Pairing with a sheet edge on a fish poly [ADP-ribose] polymerase

The exposed edge of a β-sheet poses two chemical problems. Its backbone offers hydrogen bonds that require a partner strand in register, while the side chains around it, here a mixture of aromatic, aliphatic and charged groups, require a complementary surface. In this case a 71-residue minibinder faced such an edge on a poly [ADP-ribose] polymerase from Percomorphaceae, possibly a single domain of the protein. Every structure and effect on binding described here was computed, with outcomes judged by an interface score and none measured.

Target sequence: LFAMMDFAPTSPDLGHGHKVYMQKKHADSNELLERHLFHGTTQEAAEYICRNNFDPRLAGTNGKLLGHGSYFATSASVSHKYTTETVPHRLRHTFLAKVLVGKVTRGQSHYRRPPSCNSGSDFYDACVDCVANPEVFVVFDNCQCYPYYLIKYKDLDGVIEI

Starting binder: RRRDRRLRVRVRNAADLDDDDDEAEDEWEEELEIPGPVLLIITLSGGSRELTAEQRETIREIVRNFAEVFQ

Computed backbone of the complex, before any changes:
Amino acid sequence: LFAMMDFAPTSPDLGHGHKVYMQKKHADSNELLERHLFHGTTQEAAEYICRNNFDPRLAGTNGKLLGHGSYFATSASVSHKYTTETVPHRLRHTFLAKVLVGKVTRGQSHYRRPPSCNSGSDFYDACVDCVANPEVFVVFDNCQCYPYYLIKYKDLDGVIEI
Amino acid sequence: RRRDRRLRVRVRNAADLDDDDDEAEDEWEEELEIPGPVLLIITLSGGSRELTAEQRETIREIVRNFAEVFQ
């Protein structure tokens, strides 16, 4: 594929140290620490992510309402809203990423890092749209997210008639 | 079998008549039939080994998620 985007070497070991740190930080909790989540984007951003990983500091190119970080969704349908078709091939780009989510709280648009918890003795790891049933996660550290699959996809225009 | 660094998954709408896909044999591709008119091309990061059982299950979950994206 001449337009193939090479991933930066994403070792299965990448993020292990941060995962161990988060496990120790939350040792008495049953928090789910690792999830596979979708990130829909543009071709240009996808090329950047393949080379450089996600960059939460580029928040202006991500979502806004839950804080200034990298945004991930539990479903492809939600992530689809953030994609843009290429011209002329009409391809859209979504990643499936490993995301270290940890302890979550509701996001706010002004957050640039997760807020503290436990009277300031600890910190949340990610922000969500809804704590009870999250569909969107925001992380603020590039050590928390790792792109593992790139999905290029398109609608097949000639919808089949009966 | 093929030890490509990338996997391409092709989805064929069952209503497309008996057209065969004659893509080049240089790349690993897996065609899955799903409900809905979606073409997927999936590229994995990392090495060139055969797909693991975990990777195959992840790909199936991706396909299921994308089957209804254009609904």

At the start, the binder's third strand and adjoining loops, from P37 to S45, ran antiparallel to the target's Y148 to L156. The binder's helix lay alongside, with T58, I62, N65, F66, V69 and F70 covering a surface that included the target's F38, A76, H80, L96, Y149, I151 and Y153. Each step made several changes to the running best, initially this design.

The first step, R8A/A15E/I42E/I59R, was inferior by the score and was discarded. Binder I42 had packed against the target's Y149 and I151, whereas glutamate made no stable contact. The binder shifted and lost backbone hydrogen bonds to target K154 and L156. A charge probably suited this nonpolar patch poorly, although R59 also replaced a residue that had grazed it. Positions 8 and 15 held no lasting contact in either form.

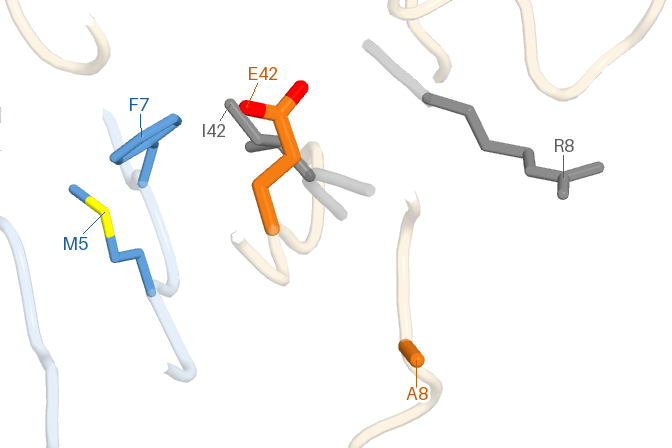
I42E and R8A near target M5 and F7, with the old binder laid onto the new pose; old side chains are gray, new ones orange and target residues blue. Each close-up shows one of several predicted models, with close polar atoms joined by dashes; a bond that most other predictions lack is treated as absent in the text.

In the second step, L44P/S45L/F66M/E68P was predicted to be helpful and became the running best. Binder S45 had touched the target's F7 and Y148. Leucine kept the backbone hydrogen bond to Y148 and packed among target C50, F95, P147, Y148, Y149 and L150. P44 stayed on target Y149, M66 covered less than phenylalanine had, and P68 remained peripheral. Burial of the leucine was the likeliest source of the gain, though it was not tested alone.

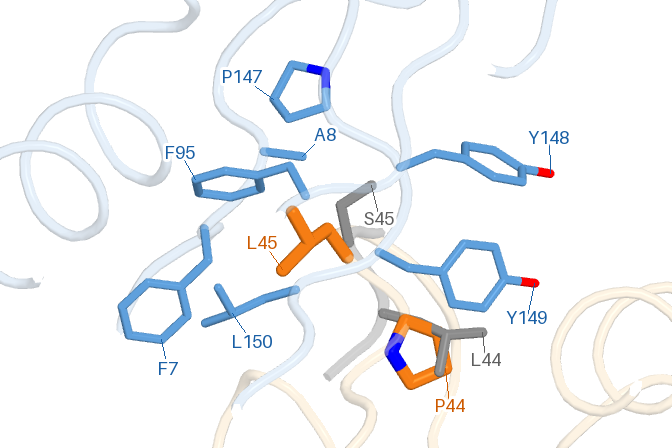
S45L and L44P beside target F95, P147, Y148, Y149 and L150.

The third step, L32F/E33D/V38A/G47D, proved superior by the score and was carried forward. Binder position 38 only brushed the target's K154 and L156, as valine or alanine, and the other three made no stable contact. The pose shifted, however: binder D21 formed a salt bridge with target K152 and M66 reached target A76, while I42 left target Y149. Any benefit was apparently indirect.

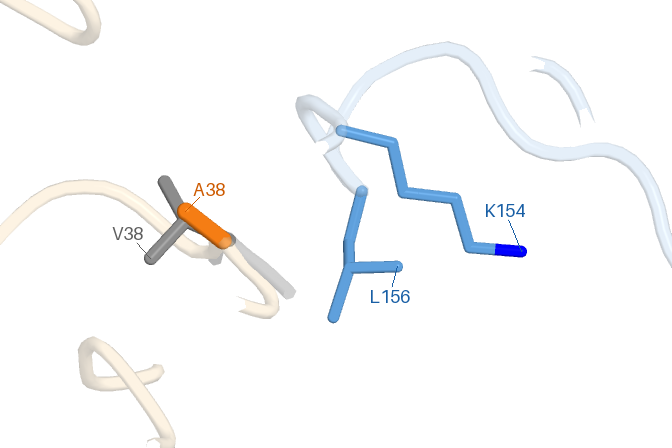
V38A next to target K154 and L156.

L7M/E27L/I34G, the fourth step, was also superior by the score and joined the running best. None of these residues held on to the target before or after, and binder L40 lost its packing on target Y153. The contacts did not explain the improvement.

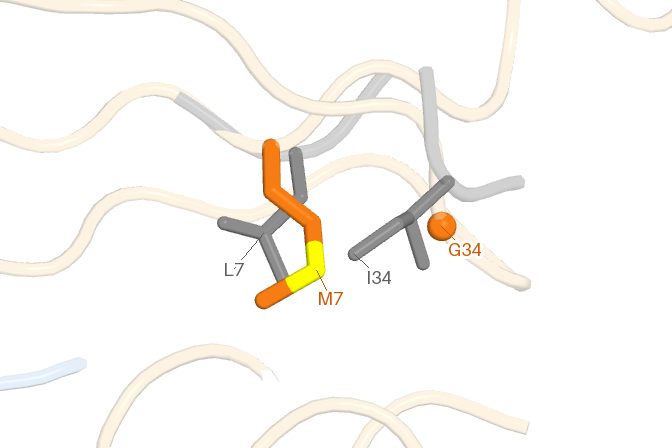
L7M and I34G, with no target residue near enough to be drawn.

The fifth step, L39V/L40V/I42V/I62M, was predicted to be harmful and was dropped. Binder V39 kept the backbone bond to target K154 but no longer packed against that residue. V42 traded target I151 for Y149, M62 traded target Y149 for F38, and V40 remained marginal. The D21 salt bridge disappeared. Despite some new packing elsewhere, these conservative replacements seemed together to fit less well.

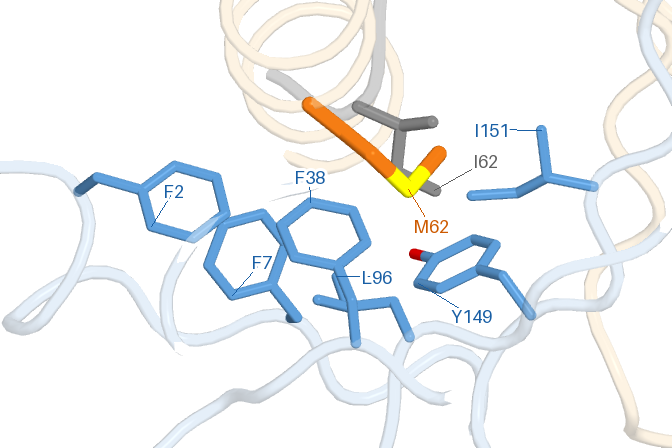
I62M among target F38, L96, Y149 and I151.

For the sixth step, L45D/E54L/T58Q/N65M, the result was inferior by the score. Aspartate lost all of binder L45's pocket contacts and its backbone bond to target Y148, as might be expected of a carboxylate that is costly to strip of water. L54 could not make the hydrogen bond that E54 had made to target S11. Binder Q58 gained one to target Y149 and M65 stayed on target F38, but the strand pairing slipped and the changes were rejected.

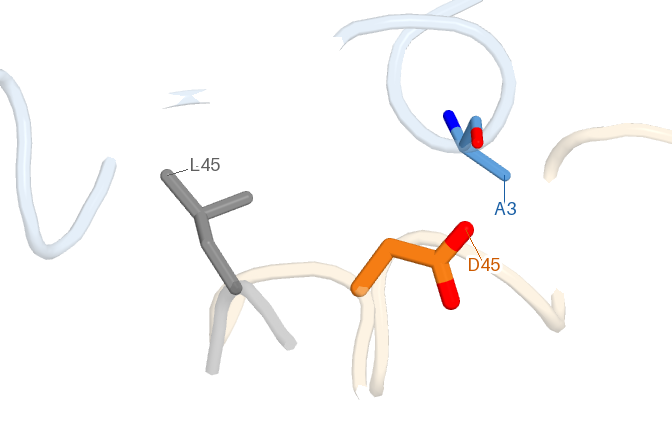
L45D near target A3, with the old binder laid onto the new pose.

L45F/E54F/I62W/F70V followed as the seventh step and was predicted to be very harmful. Binder F45 lay against target F7, outside the leucine's pocket. W62 touched target F38 and L96 but gave up Y149 and I151, V70 lost the phenylalanine's packing on target Y153, and F54 lacked the bond to target S11. The displaced pose suggested that hydrophobicity could not substitute for shape, and the running best stood.

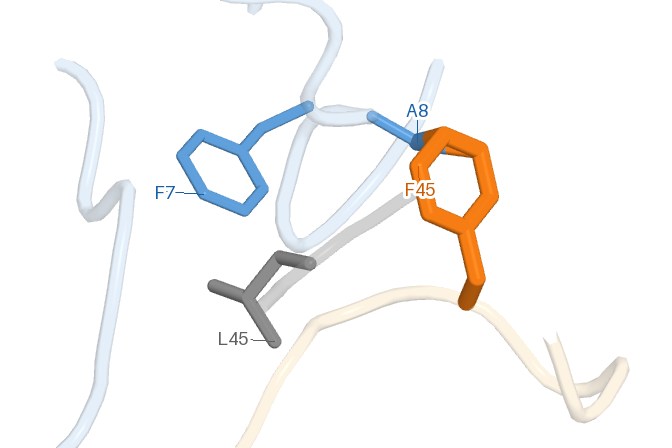
L45F by target F7 and A8, with the old binder laid onto the new pose.

The eighth step, I59M/I62M/N65Y, came out far inferior by the score and was abandoned. Binder M59 still touched target Y149, but M62 exchanged target I151 for F7, and Y65 reached target F2 as well as F38. Binder T58 left target Y149, and P37 lost its hold on target L156. The longer side chains may have pushed the helix out of position, disturbing the adjacent strand.

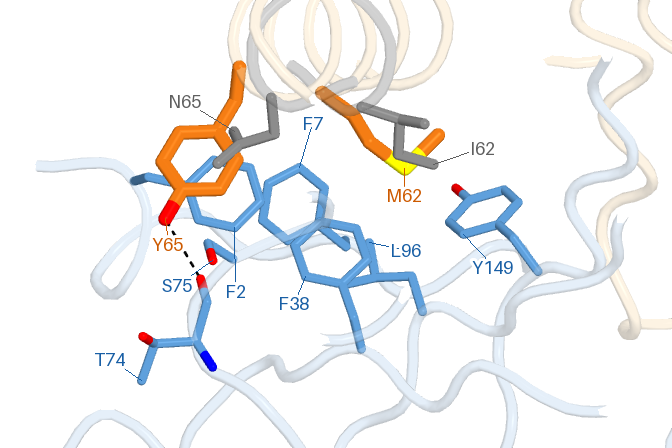
I62M and N65Y among target F2, F7, F38, L96 and Y149.

In the ninth step, R1Y/D4E/L40V was predicted to be harmless but brought no gain, so it was not kept. Binder positions 1 and 4 had no stable contacts, and V40, like leucine, only skimmed target K152 and Y153. Binder P37 lost its backbone bond to target L156 while A38 gained one to K154. This suggested that L40V had not been the main liability in the fifth step.

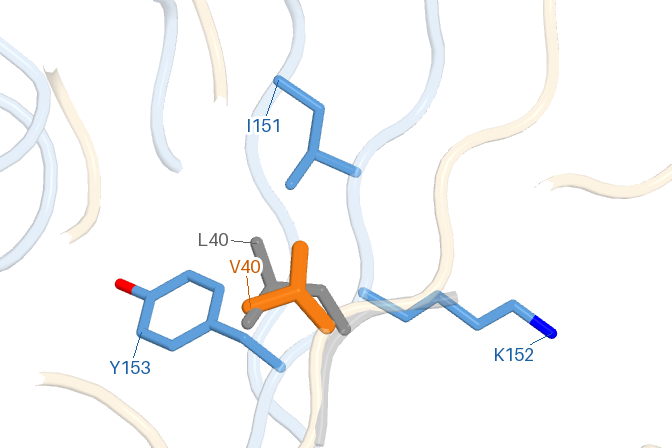
L40V beside target I151, K152 and Y153.

The tenth step, L39N/I42T/E54A/P68I, was far inferior by the score and was set aside. Binder L39 had bonded to the backbone of target K154 and packed on K154 and L156; asparagine instead lay against target I151. T42 left I151 for target F2 and bonded to the backbone of target L150, indicating a changed register. A54 lost target S11, and I68 remained peripheral. The two polar replacements plausibly removed packing that had aligned the strand.

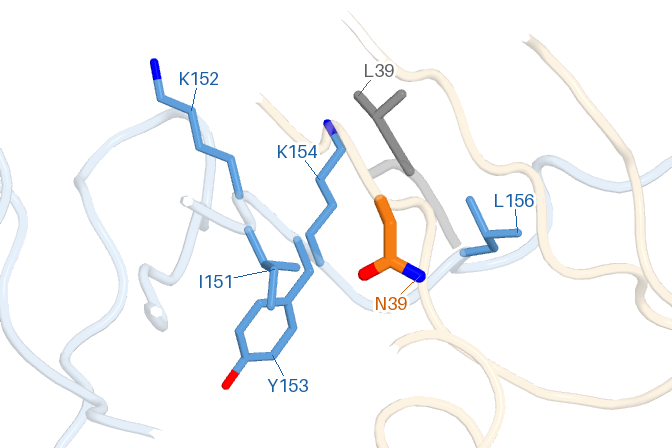
L39N along target I151, K152, Y153, K154 and L156.

A38S/L39N/I42E/Q55L, the eleventh step, was predicted to be severely harmful and was discarded. No reliable binding arrangement emerged, so new contacts could not be assigned. Binder A38 and Q55 had been marginal, whereas L39 and I42 had both packed on the target. Making those two polar was again the likeliest cause.

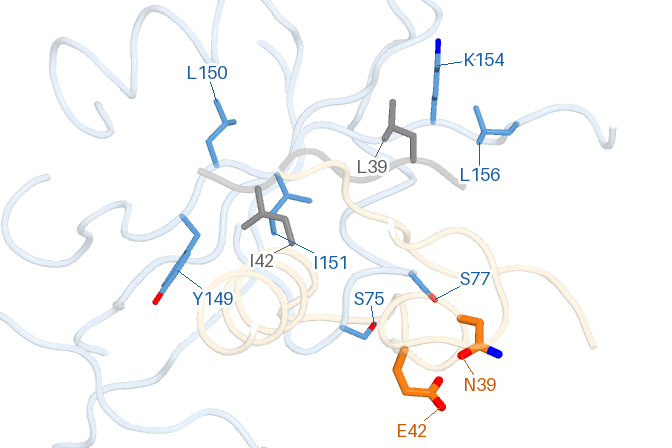
L39N and I42E near target Y149, I151, K154 and L156, with the variant laid onto the earlier design's pose.

The twelfth step combined L39V/L40R/I41V/E61H, which was likewise far inferior by the score and was rejected. The binder adopted a different pose: V39 and R40 met target M5, V41 lay on target F7, and H61, previously a free glutamate, touched target L96. The backbone bonds from positions 39 and 41 to target K154 and K152 were gone. The altered strand apparently no longer favored the original edge, though no single change could be blamed.

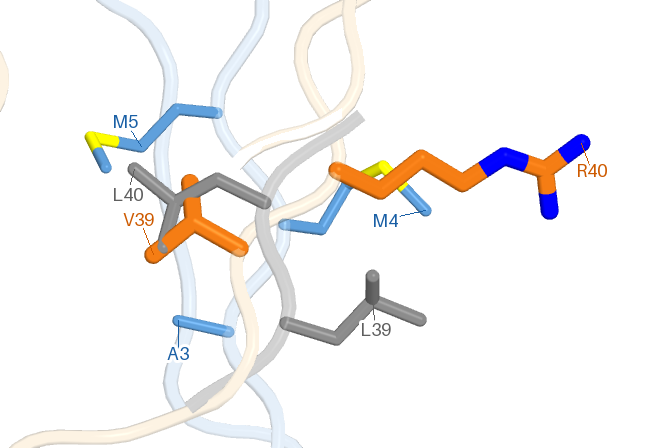
L39V and L40R by target A3, M4 and M5, with the old binder laid onto the new pose.

With D4H/D21T/L40A/L45R, the thirteenth step was predicted to be harmful. Binder R45 left the pocket and only grazed target F2, A3 and D6, while T21 lost the salt bridge to target K152. H4 made no stable contact. A40 bonded to the backbone of target K152 in a shifted pairing, and binder R5 found target D155. Position 45 seemed to suit a positive charge no better than a negative one, and the running best was retained.

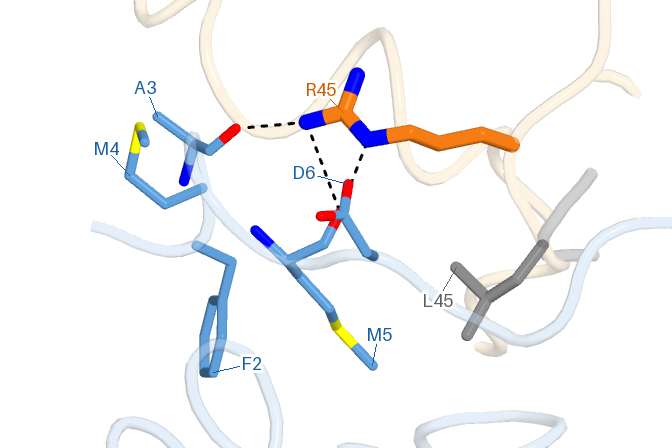
L45R near target F2, A3 and D6, with the old binder laid onto the new pose.

The fourteenth step, L17W/D21Q/L40Q/I41Y, was inferior by the score and was not adopted. Binder W17 turned a glancing contact into packing on target E47, C50 and L150, with a hydrogen bond to K152. Y41 kept its backbone bond and added packing on target L91 and K152, while Q40 stayed marginal. Neutral Q21 lost the salt bridge, which may have mattered, but the added contacts did not themselves explain the decline.

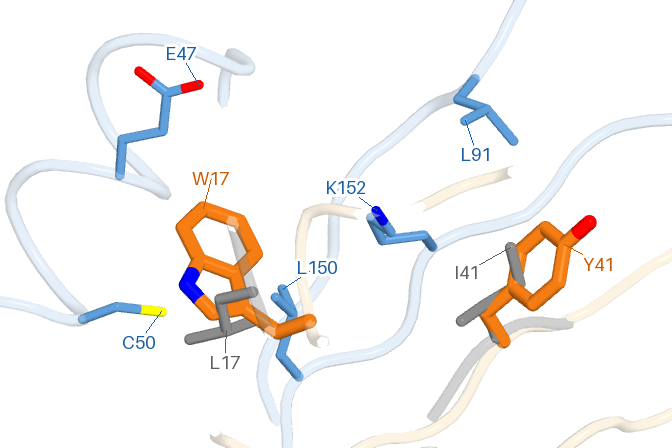
L17W and I41Y among target E47, C50, L91, L150 and K152.

In the fifteenth step, I59M/E61V/V69Y was predicted to be strongly harmful and was dropped. Binder V69 had packed against target A76 and H80, whereas tyrosine touched S77 instead. M59 kept target Y149 and V61 made no stable contact, but the pose shifted and binder I42 left target I151. The ring may have been too large for the valine's place, although I59M, shared with the eighth step, could also have contributed.

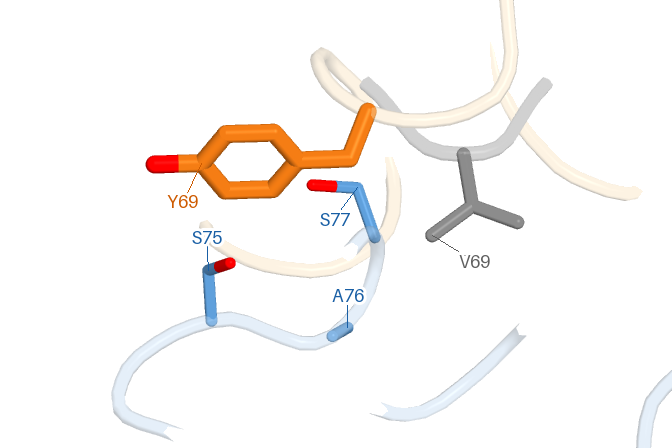
V69Y beside target S75, A76 and S77, with the old binder laid onto the new pose.

The sixteenth step, P37A/A38V/N65E, was about level by the score and left the running best in place. Binder A37 kept the backbone bond to target L156 without proline's packing, V38 remained marginal, and E65 lay on target F38 as asparagine had. These positions evidently tolerated some variation when the strand pairing survived.

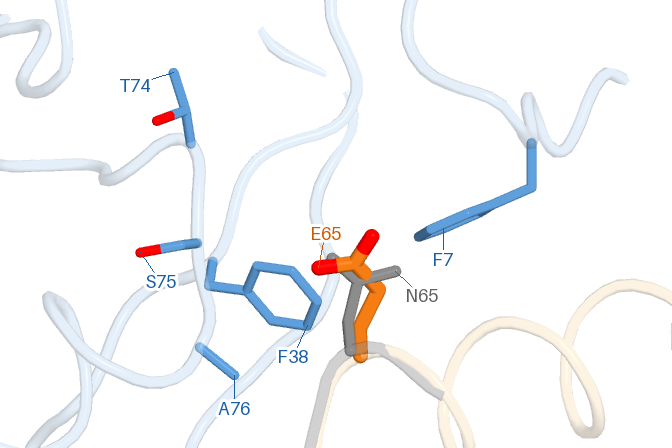
N65E near target F7, F38, T74, S75 and A76.

L40F/P44S/E61D, the seventeenth step, was inferior by the score and was discarded. Binder F40 gained packing on target Y153, S44 still touched target Y149, and position 61 stayed free. Binder T58 lost target Y149, though other helix contacts appeared. Losing proline's rigidity and nonpolar ring might have been costly, but the contacts gave no clear explanation.

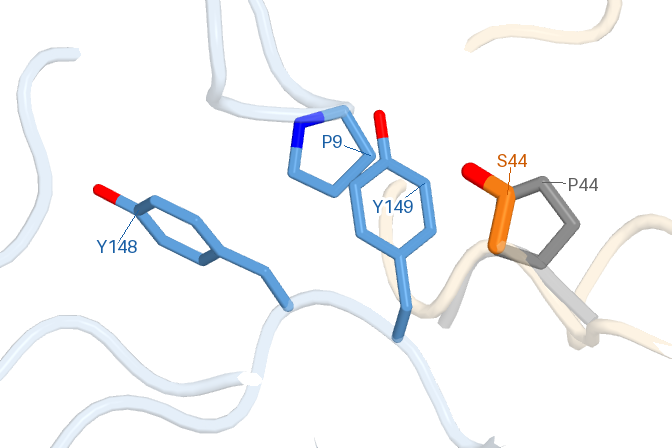
P44S beside target P9, Y148 and Y149.

The best design overall was therefore that of the fourth step, carrying L7M/E27L/L32F/E33D/I34G/V38A/L44P/S45L/F66M/G47D/E68P. It was far superior to the start by the score, and its interface was predicted with confidence.

Final binder: RRRDRRMRVRVRNAADLDDDDDEAEDLWEEEFDGPGPALLIITPLGDSRELTAEQRETIREIVRNMAPVFQ

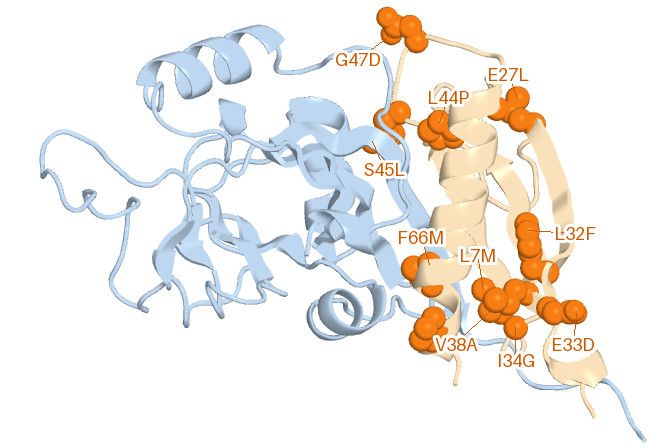
The final complex, with the target pale blue, the binder pale orange and side chains that differ from the start shown as orange spheres.

For this target, the predictions favored a binder strand held in register by backbone bonds from positions 37, 39, 41, 43 and 45 to the target's L156, K154, K152, L150 and Y148. Its preferred side chains were aliphatic: leucine at 39 over target K154 and L156, isoleucine at 42 on target I151, and leucine at 45 in the pocket lined by target C50, F95 and P147 to Y149. On the binder's helix they favored T58 and I59 against target Y149, isoleucine at 62 among target L96, Y149 and I151, a compact valine at 69 by target A76 and H80, and nonpolar M66 and F70 over target Y153. Acidic residues at binder positions 21 and 54 supplied polar links to target K152 and S11.

The predictions disfavored designs with polar residues at binder positions 39 or 42, a charge or aromatic ring at 45, methionine or tryptophan at 62, or tyrosine at 65 or 69. Because changes always came in groups, these preferences remained inferences, but added contacts were repeatedly no compensation when the strand slipped from its register.